# Reshaping an antibody interface against a bacterial DUF493 protein

The starting design was an antibody Fv, made of VH and VL chains, set against a bacterial DUF493 domain-containing protein. Every structure and binding outcome described here was computed rather than measured.

Target: MTTQPPDPKLTMVYPCAWVFKVIGADPAALRAAAAEVFGDTPCAISTSNSSRTGRYHCLNLQVAVADEATRQTFHHQLKQHAAVKLVL

Starting design: VH: QVQLVQSGAEMKKPGSSVKVSCKASGGTYIIRAIDWVRQAPGQGLEWMGGIYLNINITKYAEKFQGRLTITADRATNTAYMELSSLRFEDTAIYYCARIRTNPAAEDDNDYWGQGTLVTVSS VL: DIVMTQSPLSLPVTPGEPASISCRSNQSIDDPNGVGFFNWYLQRPGQSPQVLIYFISDRAPGVPDRFSGSGSGTDFTLKISRVEAEDVGVYYCMQIVDYTITFGPGTKVDIK

Predicted complex (target, then binder):
């Protein structure tokens, strides 16, 4: 029995660690967004280099995500938070 | 102050099941994640499993897969564990705990229940 | 299977002297493909465990500064600079990787 190989782009193995990069003007507000969105979900937090102008700050949020739906939900919740200018 | 309050001690026979409750009270904390940890007499701490409500995950230690069920009820702010097919070696104190796993969270403490002694004897 | 060890398993101490407890795991918390944490707990006689140190080196609220934690990857150390009588009990290391928690076997600290 032979099957066509799956599209590599569509074959993601969960659970996995995912890094959400959130960018905004206020680093304390970015941490508050992480608290509101992730709650007690395991989350490691680190900072990245600021923008060239120093106007924006980047927070790296490494989260163990259970499935694609959870990853997309977190992405949308972060994107909709008032403190978050951009989610990479 | 938030407290995790557990149900009382249980005396059980081999082959039966036990269900232990863990209610969060004394504050505004609504259960988001609870772990269960047991300690046999004179022994160390053993993680059994945990539940993460906002992402709908329940995780079990391999040793307990198939006989441990962890649930929670947000309406009553209570988590539960049920251990089936009890054996003599399941005699232990069973703890529930909220363990801080997000450094951004404003609540920077763990909460541990007082423990529930489950004795399995003939 | 994740295995954690502690050394020593029993630590008799004289009040006022330093104490040190080592913890080693066969799984690193620094794996970039996972989310890892490392904590220290104290269980005093007849009590539930309480966190002393979370995130390797951050003292929990109310924990005196004579307690310090250090380490990385698979090797971690808890130090007590000057042991006091109230420090007796069993000390557990604990790691979290993603959603899985593992405790060390415990180190019983007692007064000589």
């Amino acid at each position: 029995m032979t099957t066509q190989p799956p599209d590599p782009k569509l074959t993601m193995v969960y659970p996995c660690a995912w890094v959400f990069k959130v960018i905004g003007a206020d680093p304390a507000a970015l941490r508050a967004a992480a608290a509101e969105v992730f709650g007690d979900t395991p989350c490691a937090i680190s900072t990245s280099n600021s923008s060239r102008t120093g106007r924006y700050h980047c927070l790296n949020l490494q989260v163990a995500v259970a499935d694609e739906a959870t990853r997309q939900t977190f992405h949308h919740q972060l994107k909709q938070h008032a403190a978050v200018k951009l989610v990479l | 102050q938030v407290q995790l309050v557990q149900s009382g001690a249980e005396m059980k026979k081999p082959g039966s099941s036990v269900k232990v409750s863990c209610k969060a009270s004394g504050g505004t904390y609504i259960i988001r994640a609870i772990d269960w940890v047991r300690q046999a007499p004179g022994q160390g701490l053993e993680w059994m499993g945990g539940i993460y409500l906002n992402i709908n995950i329940t995780k079990y230690a391999e040793k307990f897969q198939g006989r441990l069920t962890i649930t929670a009820d947000r309406a009553t702010n209570t988590a539960y564990m049920e251990l089936s097919s009890l054996r003599f070696e399941d005699t232990a104190i069973y703890y529930c705990a909220r363990i801080r796993t997000n450094p951004a969270a404003e609540d920077d403490n763990d909460y541990w229940g007082q423990g529930t002694l489950v004795t399995v004897s003939s | 299977d994740i295995v954690m060890t502690q050394s020593p398993l029993s630590l008799p101490v004289t009040p006022g002297e330093p104490a040190s407890i080592s913890c080693r795991s066969n799984q690193s918390i620094d794996d970039p493909n996972g989310v890892g944490f490392f904590n220290w707990y104290l269980q005093r006689p007849g009590q539930s465990p309480q966190v002393l140190i979370y995130f390797i080196s951050d003292r929990a609220p109310g924990v005196p500064d004579r307690f310090s934690g250090s380490g990385s990857g698979t090797d971690f150390t808890l130090k007590i600079s000057r042991v006091e009588a109230e420090d007796v009990g069993v000390y557990y290391c604990m790691q979290i990787v993603d959603y899985t928690i593992t405790f060390g076997p415990g180190t019983k600290v007692d007064i000589k």

Residues are numbered sequentially along each chain, without an antibody numbering scheme. Antibody residues carry a VH or VL label, and unlabelled residues belong to the target.

VH surrounded the target's loop from Gly39 to Pro42, while its CDR-H3 ran alongside the strand beginning at Cys43 and reached the helix bearing Arg31, Ala34 and Ala35. VL covered Pro42 and the strand from Gln62 to Ala64. Each mutant was built on the running best, initially the starting design, and compared with it.

## The Asp40 loop and its surroundings

The first mutant combined VH R98S and VH T101K, both in CDR-H3. VH Arg98 had formed a salt bridge with Asp40, while VH Thr101 had hydrogen-bonded to the backbones of Asp40 and Cys43 and rested on Pro42. The pair was predicted to diminish binding sharply, and no reliable complex emerged. Serine cannot replace the charge, and lysine may have been too long for the threonine's place.

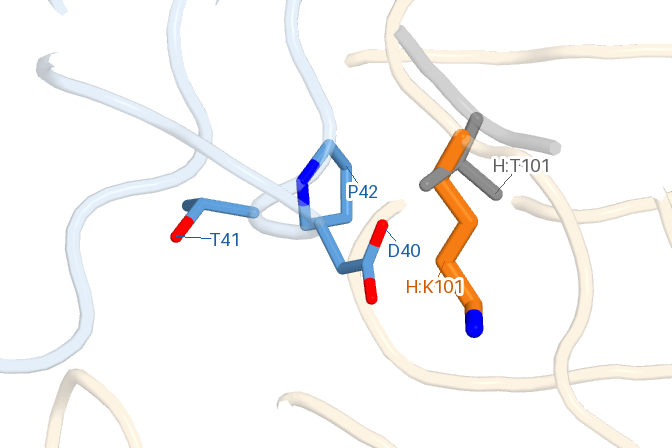
VH T101K near Asp40, Thr41 and Pro42, with the old side chain in gray, the new one in orange and target residues in blue. The close-ups each come from a single predicted structure, whose polar contacts are dashed; the text counts only contacts that most of the models share.

VH R98S was next paired with VH I55V in CDR-H2, where the isoleucine had leaned on helical Thr70 and Phe74. Affinity was expected to fall steeply, again without a dependable pose. The missing Asp40 salt bridge was a plausible common cause, though VH R98S was never tested alone.

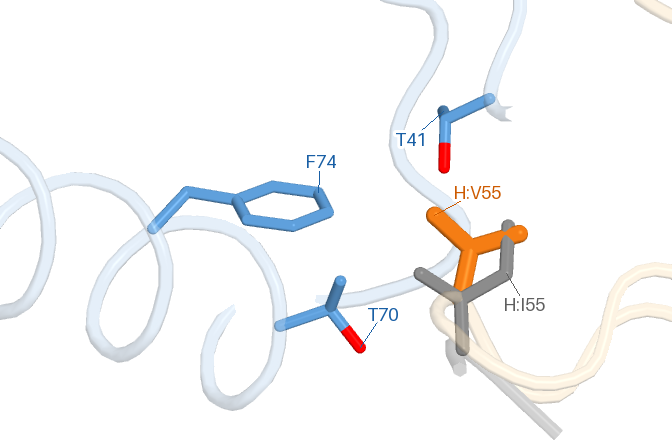
VH I55V with Thr41, Thr70 and Phe74.

Another mutant placed leucines in CDR-H1 and CDR-H3 through VH R32L and VH A104L. VH Arg32 had also been salt-bridged to Asp40, and VH Ala104 had nestled against Ala34 and Ala35. This was predicted to diminish binding greatly, leaving the placement uncertain. Leucine offers a carboxylate no partner, and it may also have crowded the helix where alanine had fitted.

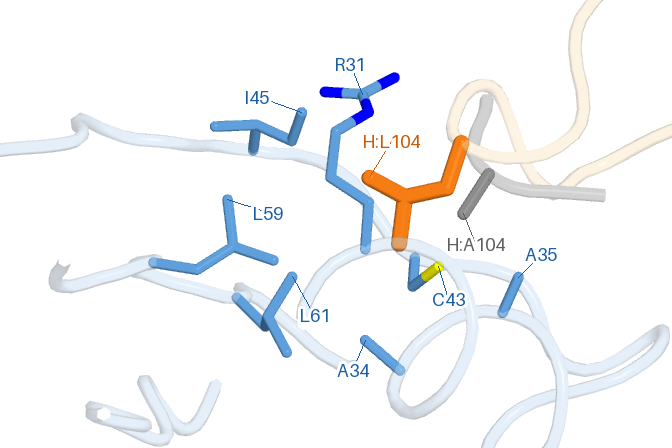
VH A104L among Arg31, Ala34, Ala35, Cys43, Ile45, Leu59 and Leu61.

VH Y52E replaced a CDR-H2 ring lying over Asp40 and Pro42, while VL D98W enlarged a CDR-L3 residue touching Ala64. Together they were expected to reduce affinity. The glutamate hydrogen-bonded to Thr41, and the tryptophan reached Pro15 and Cys16 as well as Ala64, but VH Asn54 lost its bonds to Thr41 and the Phe38 backbone. The new contacts apparently could not offset that loss and an added negative charge near Asp40.

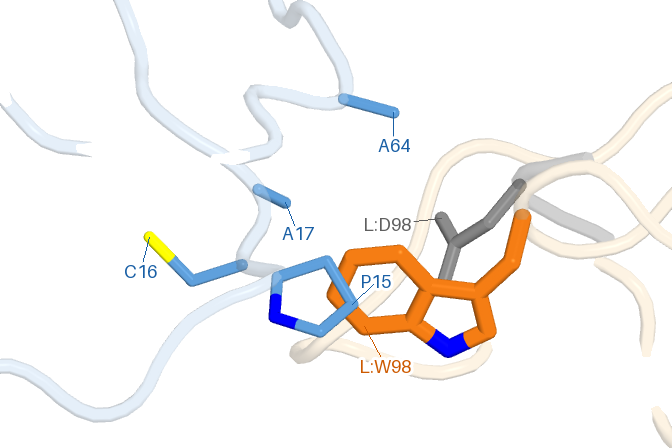
VL D98W beside Pro15, Cys16, Ala17 and Ala64.

VH I55V, at the contact with Thr70 and Phe74, returned alongside VH N102A. In CDR-H3, VH Asn102 had hydrogen-bonded to the Gly39 backbone and touched Cys43. The combination was predicted to diminish binding severely and gave no trustworthy arrangement. Losing the amide may have loosened the loop, although the shorter valine could also have contributed.

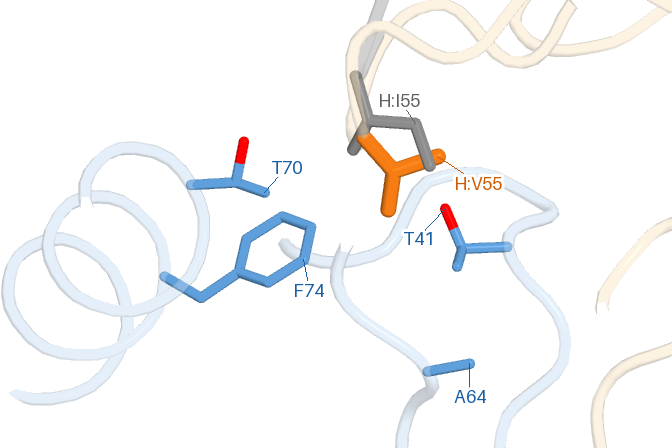
VH I55V with Thr41, Ala64, Thr70 and Phe74.

VH R32F exchanged the arginine paired with Asp40 for an aromatic ring, and VH I57T altered a CDR-H2 contact with Ala66. Predicted affinity was about unchanged. However, the antibody adopted a different pose, in which neither new residue touched the target consistently, so the tie did not show that the original pose could spare the arginine. The starting design remained the running best.

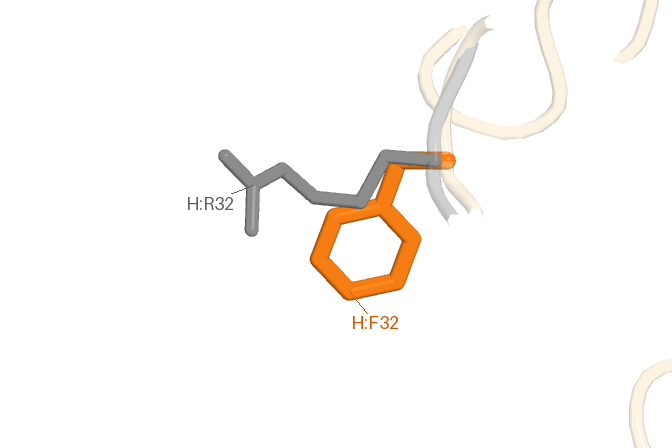
VH R32F, with the earlier antibody laid onto the mutant's pose and no target residue near enough to draw.

## CDR-L1 and the target's strands

VL G34Y and VL F37L both altered CDR-L1. VL Gly34 had hydrogen-bonded to Gln62 through its backbone, and VL Phe37 had covered Pro42 and Cys43. This mutant was predicted to boost binding and became the running best. The tyrosine kept the backbone bond, while the leucine only grazed the target. Meanwhile, VH Asn102 gained a bond to the Ala34 backbone and VH Pro103 met Cys43. The smaller leucine may have let CDR-H3 settle closer, but neither substitution was isolated.

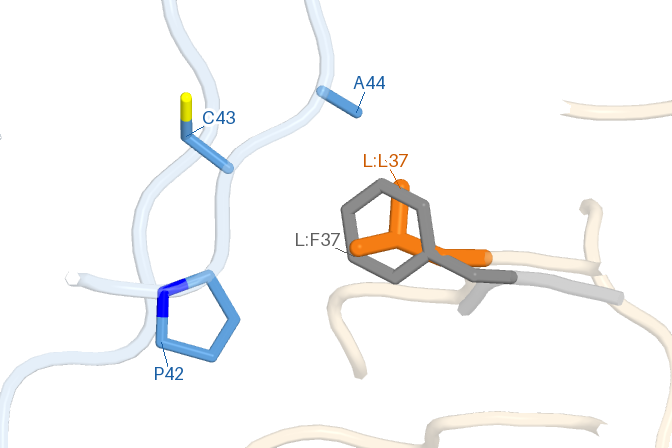
VL F37L next to Pro42, Cys43 and Ala44.

On that background came VH I57T, at the Ala66 contact, and VL N33H, where the asparagine had only brushed Ala17. Affinity was expected to stay about level, and neither was retained. The threonine still touched Ala66, plausibly because it is branched like isoleucine. The histidine made a backbone-to-backbone bond with Ala17, to no evident advantage.

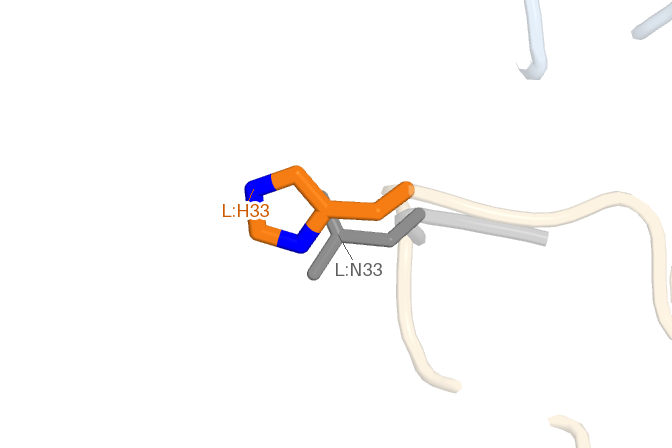
VL N33H, with no target residue close enough to be drawn.

## Around Thr41, Pro42 and Ala66

VH A33K lengthened a CDR-H1 residue that sat against Asp40 in the running best. It came with VH T101Y, replacing the threonine that engaged Asp40, Pro42 and Cys43. A large drop in affinity was predicted. The lysine touched Asp40 without forming a salt bridge, and the tyrosine kept the Pro42 and Cys43 contacts but lacked the bond to the Asp40 backbone. VH Tyr29 and VH Arg32 also lost contacts with Asp40, suggesting that the added bulk disturbed its surroundings.

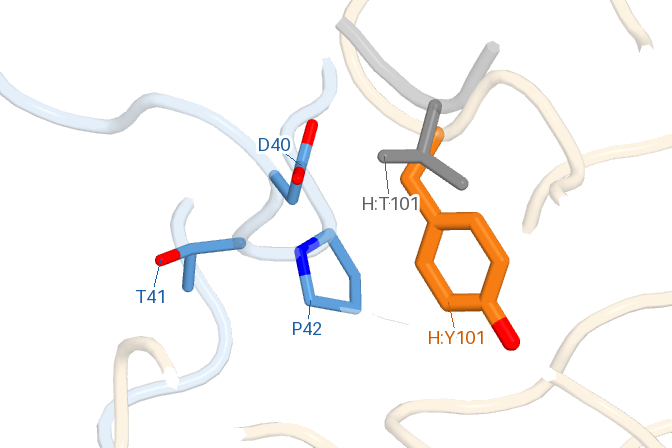
VH T101Y beside Asp40, Thr41 and Pro42.

VH R32L was then combined with VH N102T, changing an Asp40 salt-bridge partner and the asparagine now bonded to the Ala34 and Gly39 backbones. These substitutions were expected to reduce affinity drastically, and the complex could not be placed with confidence. Threonine, though polar, may have lacked the amide's reach, but the missing arginine was an equally possible cause.

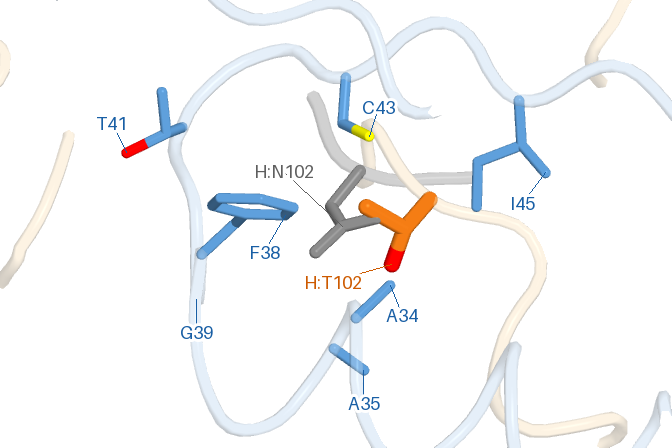
VH N102T among Ala34, Ala35, Phe38, Gly39, Thr41, Cys43 and Ile45.

VH I55F enlarged the residue facing Thr70 and Phe74, while VL Y99K replaced a CDR-L3 tyrosine that lay on Pro42 and Ala64 and bonded to the Ala64 backbone. Binding was predicted to diminish greatly. The pose shifted, with the phenylalanine meeting Thr41 instead and the lysine scarcely reaching Pro42. Neighboring contacts with Ala64 and Ala66 disappeared too. A flexible, charged chain was probably a poor substitute for a ring on this nonpolar patch.

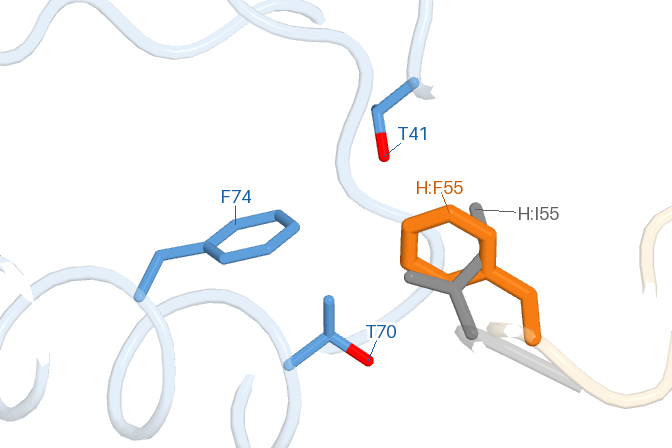
VH I55F with Thr41, Thr70 and Phe74.

The next mutant carried VH T101H, at the threonine gripping the Asp40 loop, and VL Y34Q, at a backbone contact with Gln62. It was expected to reduce affinity. The glutamine preserved its bond, whereas the histidine held Pro42 and Cys43 but lost the Asp40 backbone. With the lysine and tyrosine mutants, this suggested that VH position 101 suited a compact hydroxyl-bearing side chain.

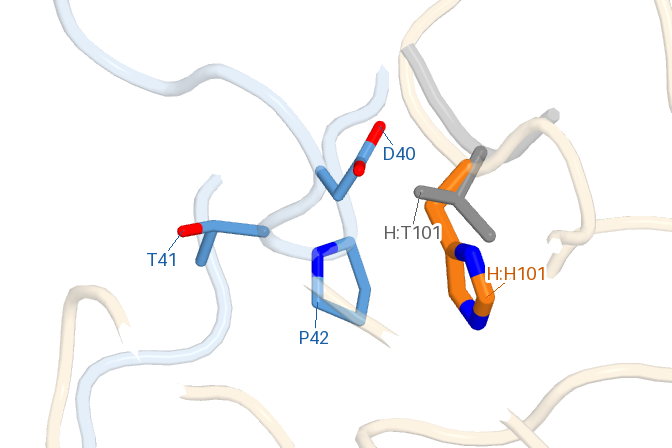
VH T101H beside Asp40, Thr41 and Pro42.

VH I57L reshaped the side chain touching Ala66, and VL P32G replaced a proline whose backbone bonded to Gln62. The pair was predicted to diminish binding. The leucine found no lasting contact, and although the glycine kept its own bond, VL Tyr34 let go of Gln62 and VL Asp98 left Ala64. A new salt bridge from VH Glu106 to Arg31 did not compensate. Glycine may have made CDR-L1 too flexible.

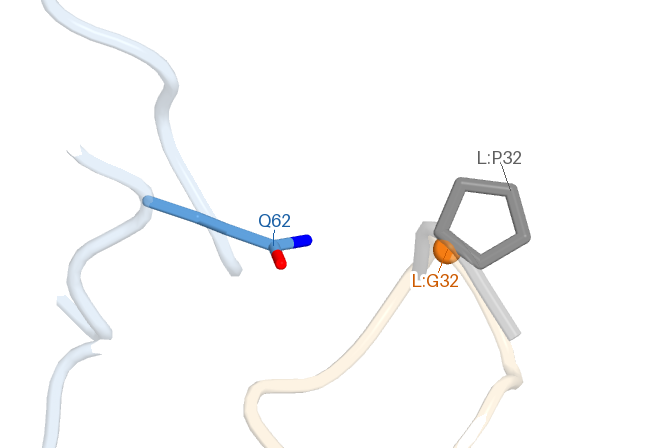
VL P32G next to Gln62.

VH R32V and VH I57V put valines at the Asp40 salt bridge and the Ala66 contact. Expected affinity fell heavily, with no well-defined pose. Since the similarly sized threonine had been tolerated at VH position 57, losing the arginine seemed the likelier cause.

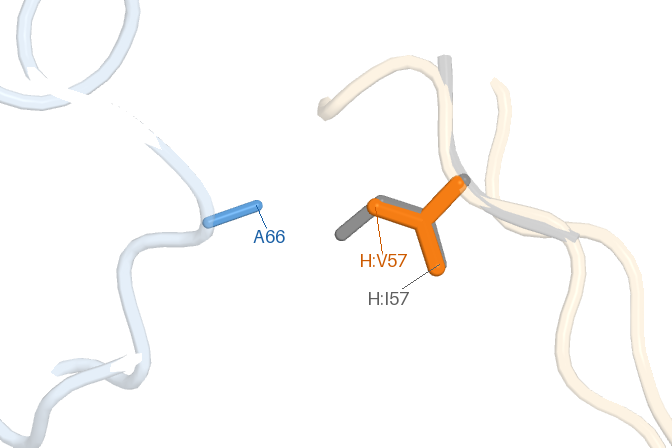
VH I57V near Ala66, with the mutant laid onto the earlier design's pose.

## The Cys43 strand and the Arg31 helix

VH P103E replaced a CDR-H3 proline that touched Cys43 and Ile45 and bonded to Arg31 through its backbone. Its companion, VL Y34V, again changed the residue whose backbone met Gln62. The mutant was predicted to boost binding and took over as the running best. The valine kept its bond, and the glutamate retained the Arg31 and Ile45 contacts while adding hydrogen bonds to the Cys43 and Ile45 backbones. Unlike proline, glutamate has a backbone NH to donate, which may have improved pairing along the strand. VH Glu106 also formed a salt bridge with Arg31 and VL Leu37 reached Ala44, although VH Ile55 slipped off Thr70 and Phe74.

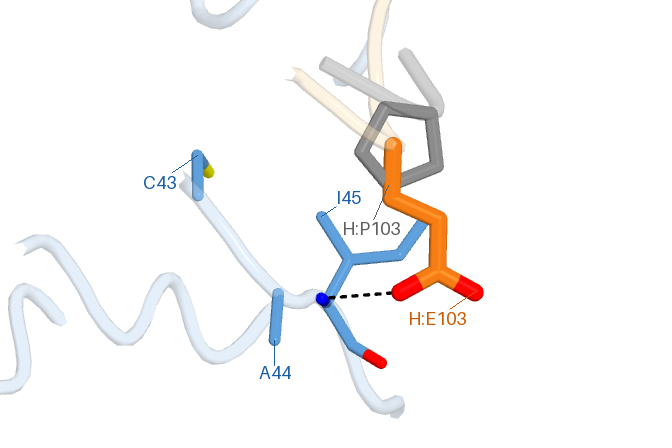
VH P103E along Cys43, Ala44 and Ile45.

VH Y29S shortened a CDR-H1 residue by then only skimming Asp40. With it, VL V35I enlarged a valine tucked among Ala17, Pro42, Cys43 and the Gln62 to Ala64 stretch. A steep reduction in affinity was expected. The serine made no persistent contact, and the isoleucine kept its neighbors except Cys43. These small changes did not explain so large an effect.

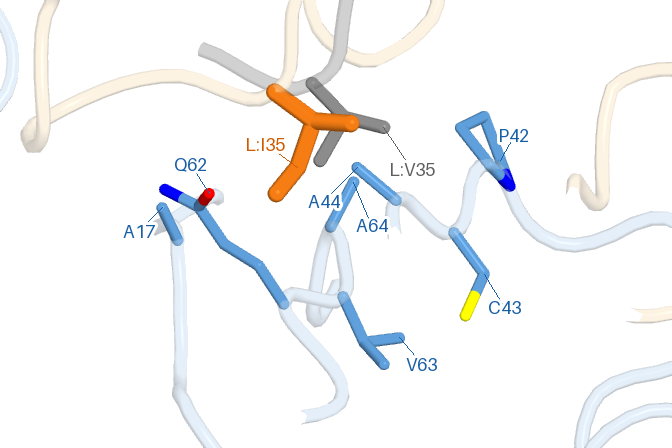
VL V35I among Ala17, Pro42, Cys43, Ala44, Gln62, Val63 and Ala64.

VH A33S added a hydroxyl to the alanine against Asp40, while VH E106P replaced the CDR-H3 glutamate paired with Arg31. Together they were expected to enhance affinity, and both were kept. The serine hydrogen-bonded to Asp40 through both side chain and backbone. The proline gave up the salt bridge and lightly touched Ala35, while VH Ala105 settled on Ala35 and VH Ala104 left Ala34. Better bonding to Asp40, a stiffer CDR-H3, or both may have outweighed the lost ion pair.

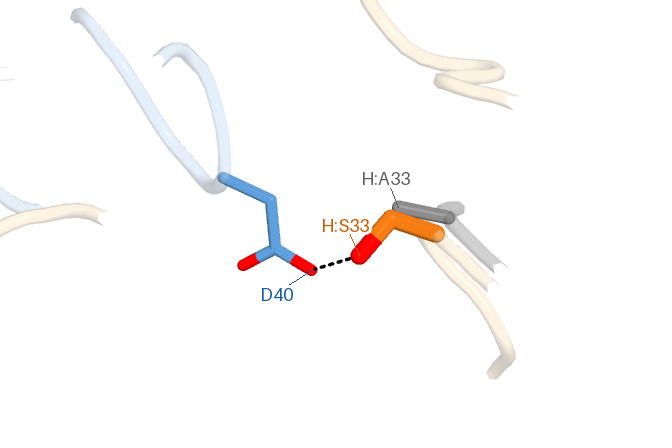
VH A33S beside Asp40.

## The interface as a whole

That last mutant was the best overall. It carried VH A33S, P103E and E106P with VL G34V and F37L, had a confidently modelled interface, and was predicted to bind far better than the starting design.

Final design: VH: QVQLVQSGAEMKKPGSSVKVSCKASGGTYIIRSIDWVRQAPGQGLEWMGGIYLNINITKYAEKFQGRLTITADRATNTAYMELSSLRFEDTAIYYCARIRTNEAAPDDNDYWGQGTLVTVSS VL: DIVMTQSPLSLPVTPGEPASISCRSNQSIDDPNVVGLFNWYLQRPGQSPQVLIYFISDRAPGVPDRFSGSGSGTDFTLKISRVEAEDVGVYYCMQIVDYTITFGPGTKVDIK

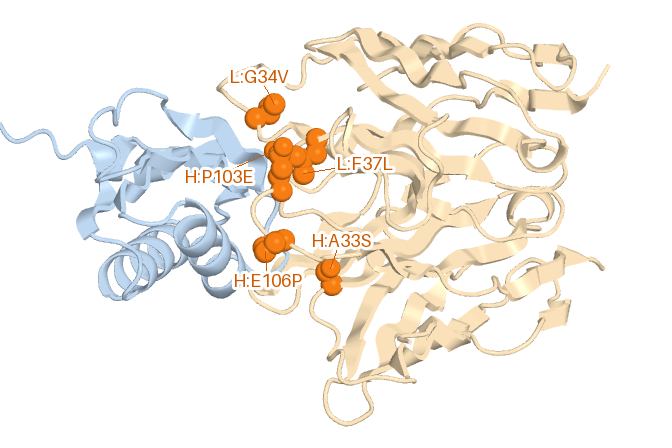
The final complex, with the target in pale blue, the antibody in pale orange and side chains that differ from the start as orange spheres.

The predictions favored a polar cradle for Asp40, with arginines at VH 32 and 98, a small hydrogen-bond donor at VH 33 and threonine at VH 101. Asparagines at VH 54 and 102 suited the nearby target backbone, and glutamate at VH 103 bonded along the Cys43 strand. Pro42 and Ala64 favored close nonpolar cover from VH Tyr52, VL Val35 and VL Tyr99, with the compact VL Leu37 beside Ala44. Gln62 was held through the CDR-L1 backbone, which allowed varied side chains at VL 34.

Because substitutions came in pairs, these preferences remained inferences. The predictions argued against removing the arginines at Asp40, crowding VH 33 or 101, shortening VH Asn102, or trading the tyrosines over Pro42 for charged residues. They favored a close fit around the Asp40 loop and its adjoining strand over extra contacts at the rim.